Substitutions in a minibinder against an Aureivirga nuclear transport factor 2 family protein

The surface covered by this 79-residue minibinder spans helices, strands and loops of a nuclear transport factor 2 family protein from Aureivirga, and mixes aromatic and aliphatic side chains with several charged ones. All structures and changes in binding described here are computed, and none has been confirmed by experiment.

Target sequence: MKEMNKAEEEVWKLEEKYWEVLTNLDLDSYLKLWDEELVAWPSWSENIRTKNEIGGSINFVKQGEFLEFSYTLKPYSVKQYDCVVISIYVVKYIFKNTVTNQIESSKSTRILHTWKKDNGAWKIIGGMNTDPV

Starting binder: EEDRREEEVAREIDRLIERVEKAKNEEEIIRALVEIEIFIREREILFGPFDGFSFDDPFVEELSRALEILRRRLEAKKR

The binder meets this surface mainly through helix 2 and the following loop. Each design is made from the running best, initially the starting binder, and all substitutions are in the binder.

Design 1 is V34F+E42K+L46V. In helix 2, V34 touches target F66, L67 and E104, while E42 hydrogen-bonds to target Y93 and S105 and pairs with K107. Loop residue L46 rests on target W19 and Y93. Predicted binding is much weaker, and no reliable pose emerges. Charge repulsion from target K107 is one plausible cause.

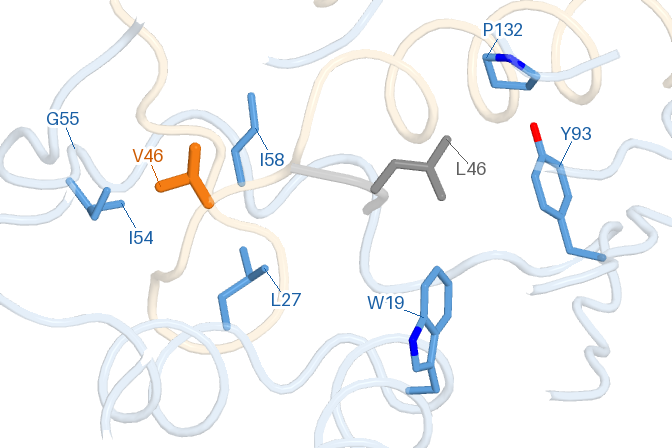
L46V, overlaid on the earlier pose, with the old side chain gray, the new one orange and target residues, including W19 and Y93, blue. Each close-up shows one of several predicted models, with close polar atoms joined by dashes; some don't hold up in repeat predictions, and the text doesn't count them.

Design 2, E42H+I45F+D51E, alters the same glutamate, the I45 contact with target L22 and the D51 salt bridge to target R49. It is predicted to destabilize the complex. H42 still hydrogen-bonds to target Y93, but F45 finds no steady partner and neither H42 nor E51 forms a salt bridge, which may explain the decline.

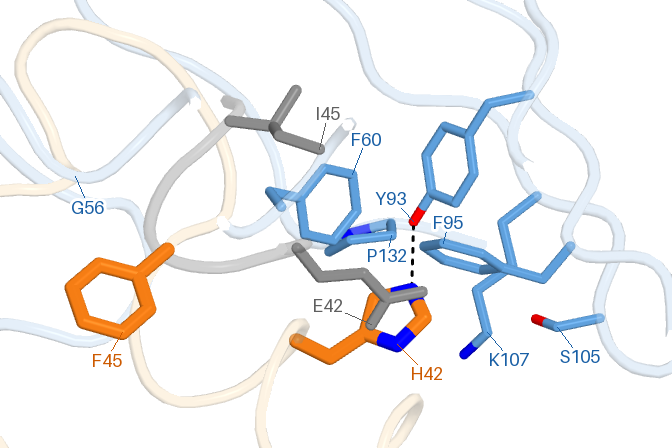
E42H and I45F with target F60, Y93, F95 and K107.

Design 3, E42Q+F47L+P49N, neutralizes E42 and replaces loop residues touching target N129 and I54, respectively. Predicted binding is weaker. The binder sits differently and all three new residues make little contact, consistent with a need for the charge or the original loop shape.

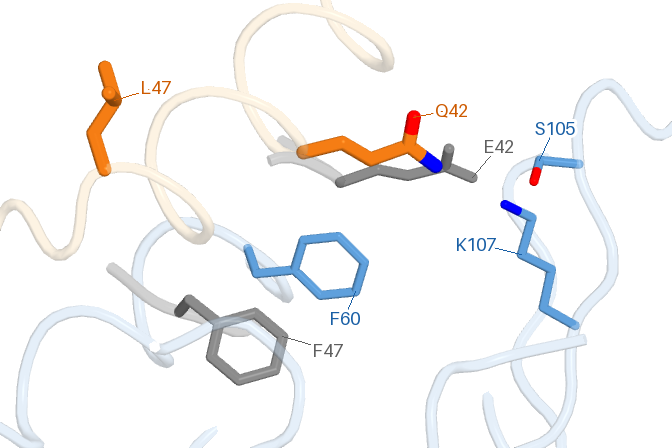
F47L and E42Q with target F60, S105 and K107, the old binder overlaid on the new pose.

Design 4, E1S+V34F+D51V, changes the free N-terminal residue, the valine beside target F66 and the partner of target R49. It is predicted to destabilize the complex greatly, and its placement is uncertain. V34F also occurs in design 1, suggesting that a ring crowds this site.

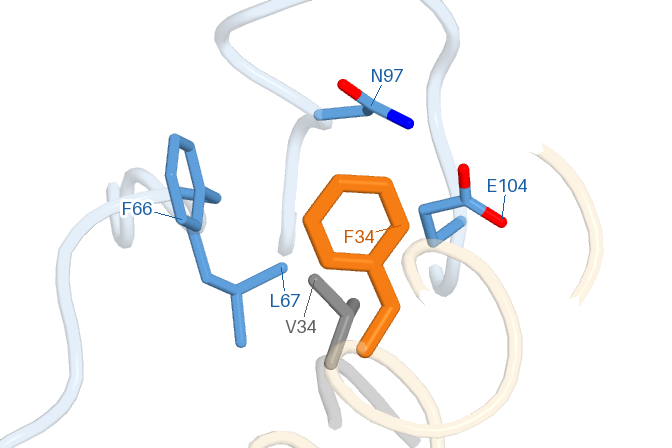
V34F beside target F66, L67, N97 and E104.

In design 5, I30M+F47G+D51E, the helix 2 isoleucine lying on target F66 and V99 changes along with the loop contacts to target N129 and R49. Predicted binding weakens. In a shifted pose, M30 retains only target F66, G47 makes little contact and E51 lacks the salt bridge, so several losses may add up.

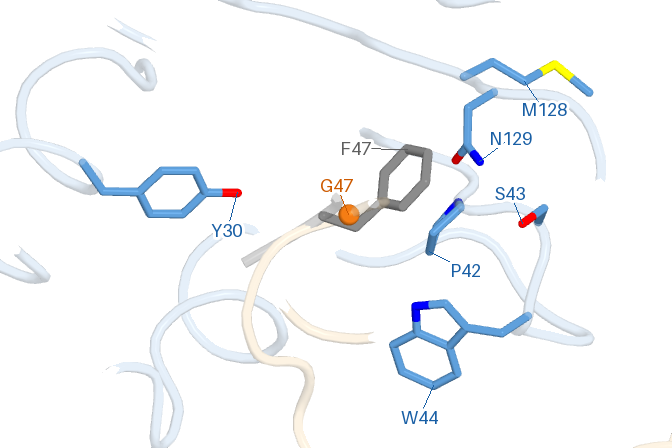
F47G with target Y30, P42, W44 and N129.

Design 6 is R31H+F47V+R71Y. R31 bonds to target Q102 and E104, F47 touches target N129, and R71 of helix 3 bonds to the backbone of target F60. Predicted binding is essentially unchanged, and the substitutions are not kept. V47 and Y71 disengage, but H31 hydrogen-bonds to target E104 and a shift brings binder R41 onto target F60, perhaps compensating.

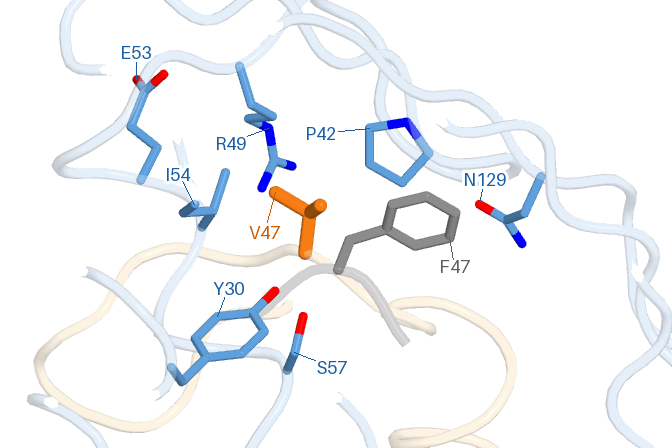
F47V with target Y30, P42, I54 and N129.

Design 7, E1R+R43E+F55Y, changes the free terminus, an arginine lying on target W44 and a loop residue grazing target S57. The complex is predicted to be less stable. E43 leaves target W44 and binder R5 loses its salt bridge to target D131, the likeliest costs since contacts at the other two positions are unaltered.

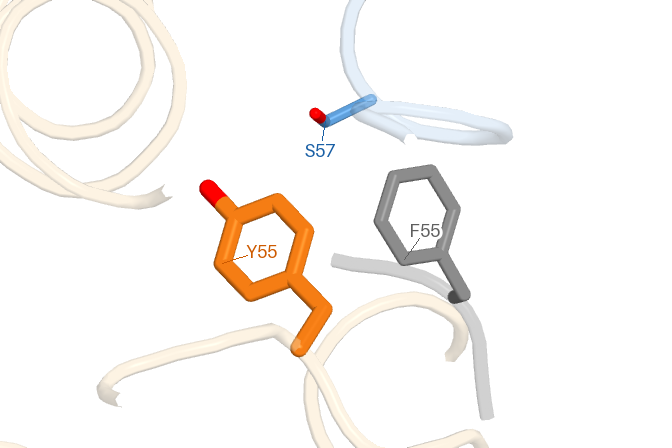
F55Y beside target S57, the old binder overlaid on the new pose.

Design 8 is I30N+E37T+L46F. I30 covers target F66 and V99, E37 bonds to the backbone of target G64, and L46 meets target W19 and Y93. Predicted binding is far weaker. T37 and F46 both touch more residues than before, but N30 disengages and binder L74 leaves target F66. Uncovering that hydrophobic patch may outweigh the gains.

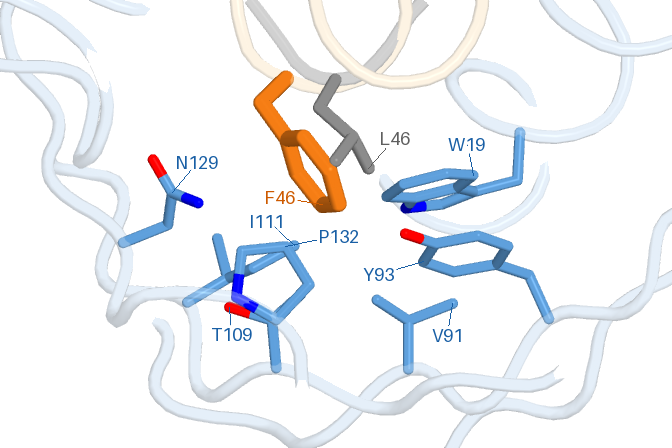
L46F among target W19, Y93, T109, I111, N129 and P132.

Design 9, I40Q+R43K+E44Q, replaces helix 2 contacts with target V61 and W44, plus an unengaged glutamate. Predicted stability stays about level, and the running best stands. Q40 and K43 lose contact, but Q44 takes over target W44 and binder R41 reaches the target backbone at F60 and K62, apparently an even exchange.

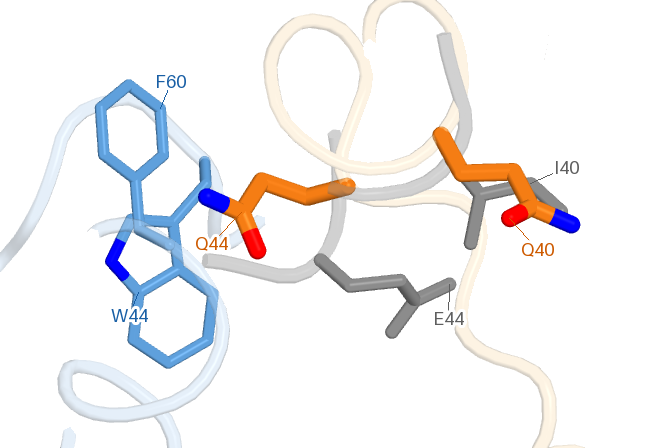
E44Q and I40Q with target W44 and F60, the old binder overlaid on the new pose.

Design 10, I30R+F55T+L74I, changes two residues resting on target F66, together with F55 near target S57. A large destabilization is predicted. R30 and I74 only graze target F66, and binder V34 loses it too, again suggesting that this ring needs hydrophobic cover.

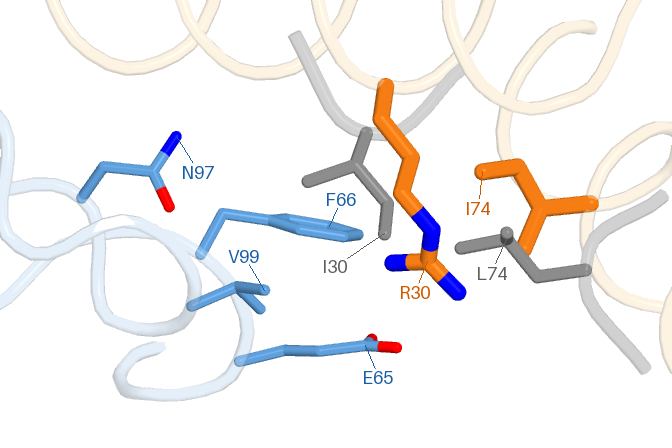
I30R and L74I with target E65, F66, N97 and V99.

Design 11 is I38K+I45W+G48F. I38 lies against target L67, F95 and E104, I45 touches target L22, and the G48 backbone bonds to target Y30. Predicted binding falls sharply, with no dependable pose. Placing lysine in a largely nonpolar site could be responsible, although its effect is not isolated.

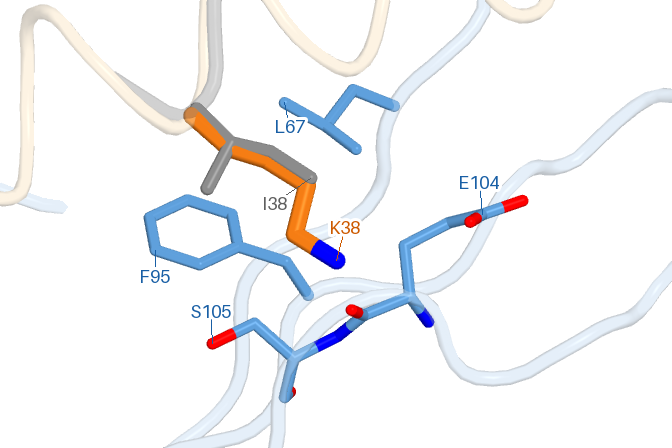
I38K overlaid on the earlier pose, with target L67, F95, E104 and S105.

Design 12, I30H+E37W+G48W, alters the packing against target F66 and V99 and the residues bonded to target G64 and Y30. It is predicted to be strongly destabilizing. The binder cannot be placed reliably, so contacts offer no explanation, though every design replacing I30 has fared worse.

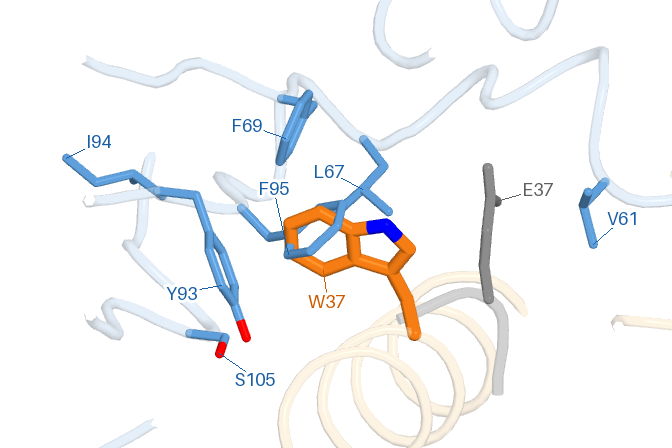
E37W overlaid on the earlier pose, with target V61, L67, F69 and F95.

Design 13, L33M+D51P+L67H, changes a leucine skimming target F66, the partner of target R49 and a helix 3 leucine on target F60. Predicted binding is weaker. M33 and H67 engage those rings, but the salt bridge goes and binder L46 leaves target W19 and Y93, possibly because proline reshapes the loop.

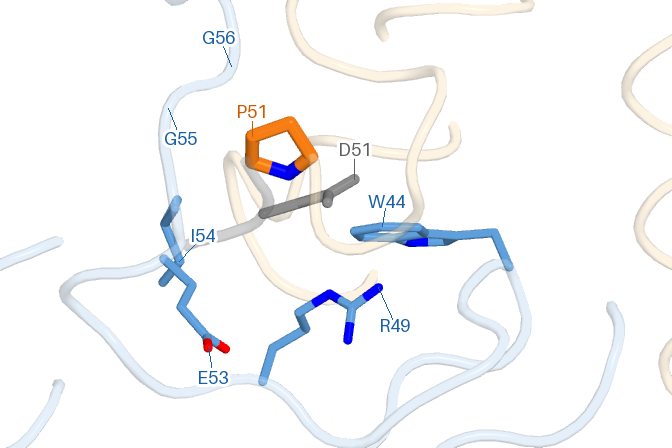
D51P with target W44, R49, E53 and G55.

Design 14, E37Y+G48F+D51G, replaces the residues bonded to target G64, Y30 and R49, respectively. It is predicted to stabilize the complex and becomes the running best. Y37 hydrogen-bonds to target E65 and the K62 backbone. F48 keeps the backbone bond to target Y30 and adds packing against L38, A40, P42, R49 and T50. These gains probably outweigh the lost salt bridge, and G51 may help the loop adjust. G48F also appears in design 11, so its companions evidently matter.

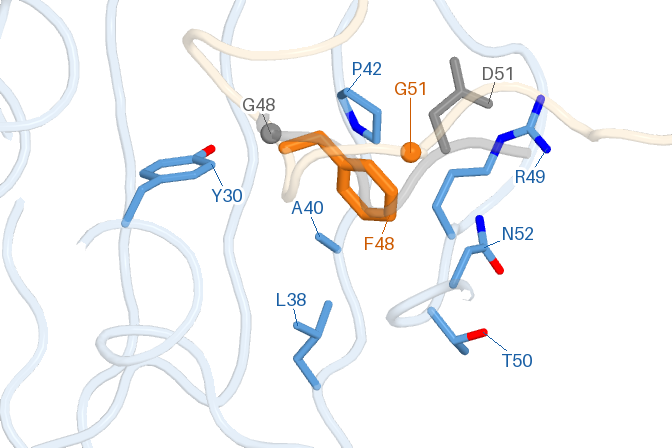
G48F and D51G with target Y30, L38, A40, P42, R49 and T50.

Design 15 applies R31Q+Y37F+R43K to this new background, where R31 pairs with target E104, Y37 bonds to target K62 and E65, and R43 holds target W44. Predicted binding is weaker. K43 preserves its contacts, but Q31 offers only a neutral hydrogen bond and F37 merely rests on target Q63, suggesting that the charge or the hydroxyl contributes.

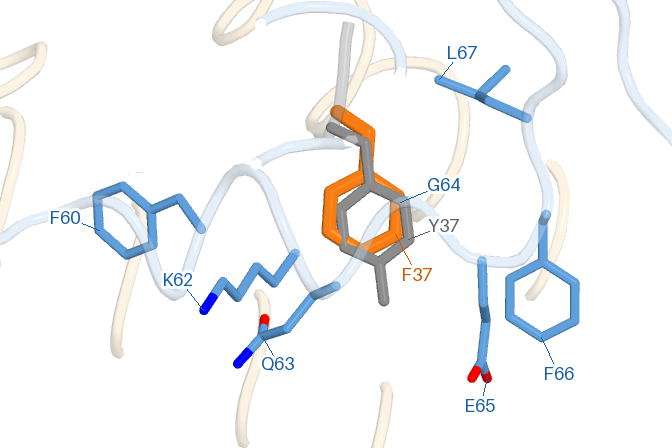
Y37F with target K62, Q63, G64 and E65.

Design 16 is E35K+R41M+F50G. E35 has no steady partner, R41 touches target L25 and F95 and bonds to the L22 backbone, and F50 lies on target L27, L31, I54 and F60. Predicted binding is stronger, making this the running best. K35 forms a salt bridge with target E104, and M41 fits against target L25, V61 and F95, while G50 makes only glancing contacts. Better charge pairing and a nonpolar side chain in a nonpolar site plausibly offset the lost ring.

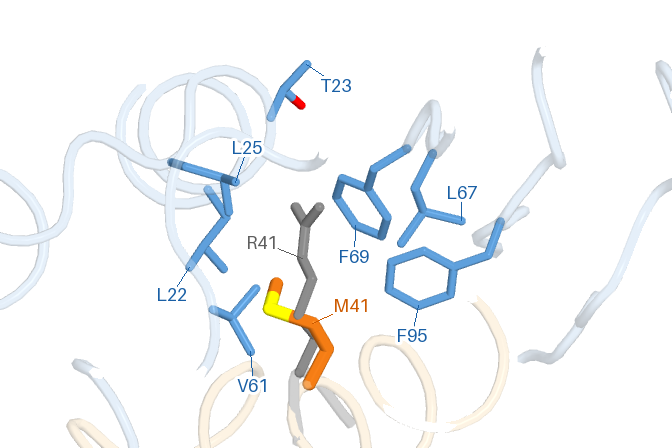
R41M among target L22, L25, V61 and F95.

Design 17, P49Q+S54K+L67Q, replaces residues now touching target W34, W44 and F60, respectively. It is predicted to destabilize the complex. Q49 keeps its partner, K54 moves to target E53, and Q67 nearly loses target F60. Binder L46 also loses target Y18 and Y93, so the loop may be less well seated.

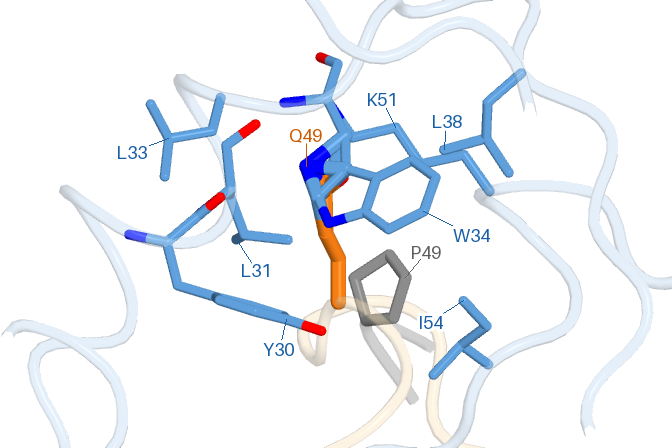
P49Q with target Y30, L31, W34 and L38.

Design 18, R5L+I13L+V60L, changes a helix 1 arginine paired with target E46, a residue without target contact and a valine on target F60. Predicted binding declines. L60 adds contact with target S57, but L5 can only lean on target E46, making the missing salt bridge a likely cause.

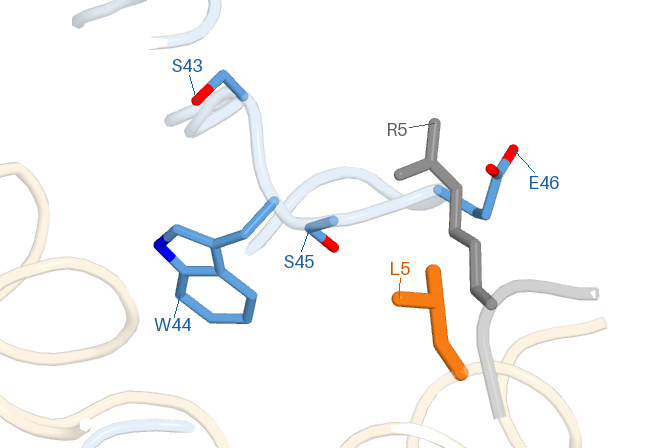
R5L with target S43, W44, S45 and E46.

Design 19, M41Q+P49Q+S64G, alters the methionine against target L25, V61 and F95, the proline on target W34 and a serine on target F60. The predicted complex is less stable. The pose shifts, Q41 retains only target F95, Q49 leaves target W34 and G64 disengages. Lost packing, along with lost bonds from the binder backbone to target Y18 and Y30, probably accounts for this.

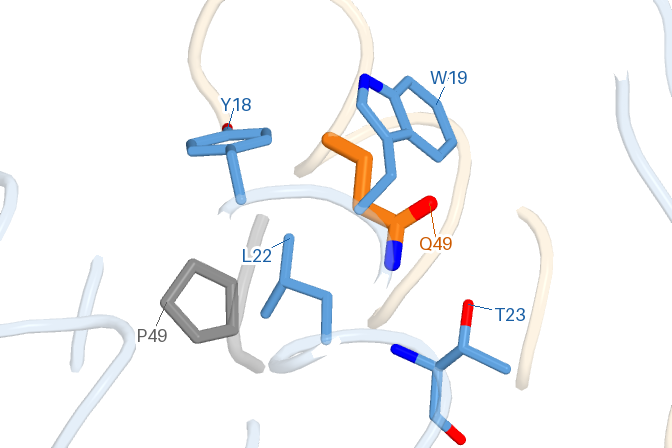
P49Q with target Y18, W19, L22 and T23, the old binder overlaid on the new pose.

The best design overall is design 16, which carries E35K+E37Y+R41M+G48F+F50G+D51G and is predicted to bind much more strongly than the starting binder.

Final sequence: EEDRREEEVAREIDRLIERVEKAKNEEEIIRALVKIYIFIMEREILFFPGGGFSFDDPFVEELSRALEILRRRLEAKKR

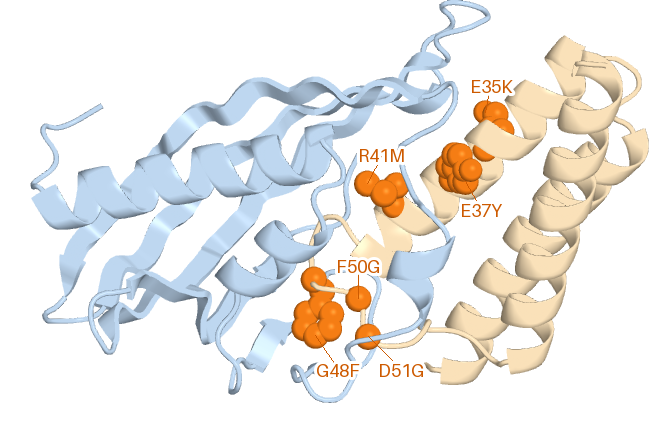
The final complex, with the target pale blue, the binder pale orange and side chains differing from the start as orange spheres.

The predictions favor a hydrophobic face on binder helix 2, with I30 and V34 covering target F66, I38 and M41 against target F95, and Y37, which in the final pose rests on target V61. They favor complementary charges around it: binder E42 for target K107, binder R31 and K35 for target E104, and binder R5 for target E46. In the loop, binder L46 and F47 meet target W19, F48 covers the patch around target L38 and P42, and P49 meets target W34, followed by glycines at 50 and 51. The loop backbone bonds to target Y18 and Y30, while helix 3 covers target F60 with V60, S64 and L67.

Because substitutions were always made in groups, individual preferences remain inferences. Within that limit, the predictions argue against polar residues at binder positions 30, 38 and 67, a ring at 34, removal of the charge at 5 or 42, replacement of P49, and changes that pull binder L46 away from target W19 and Y93.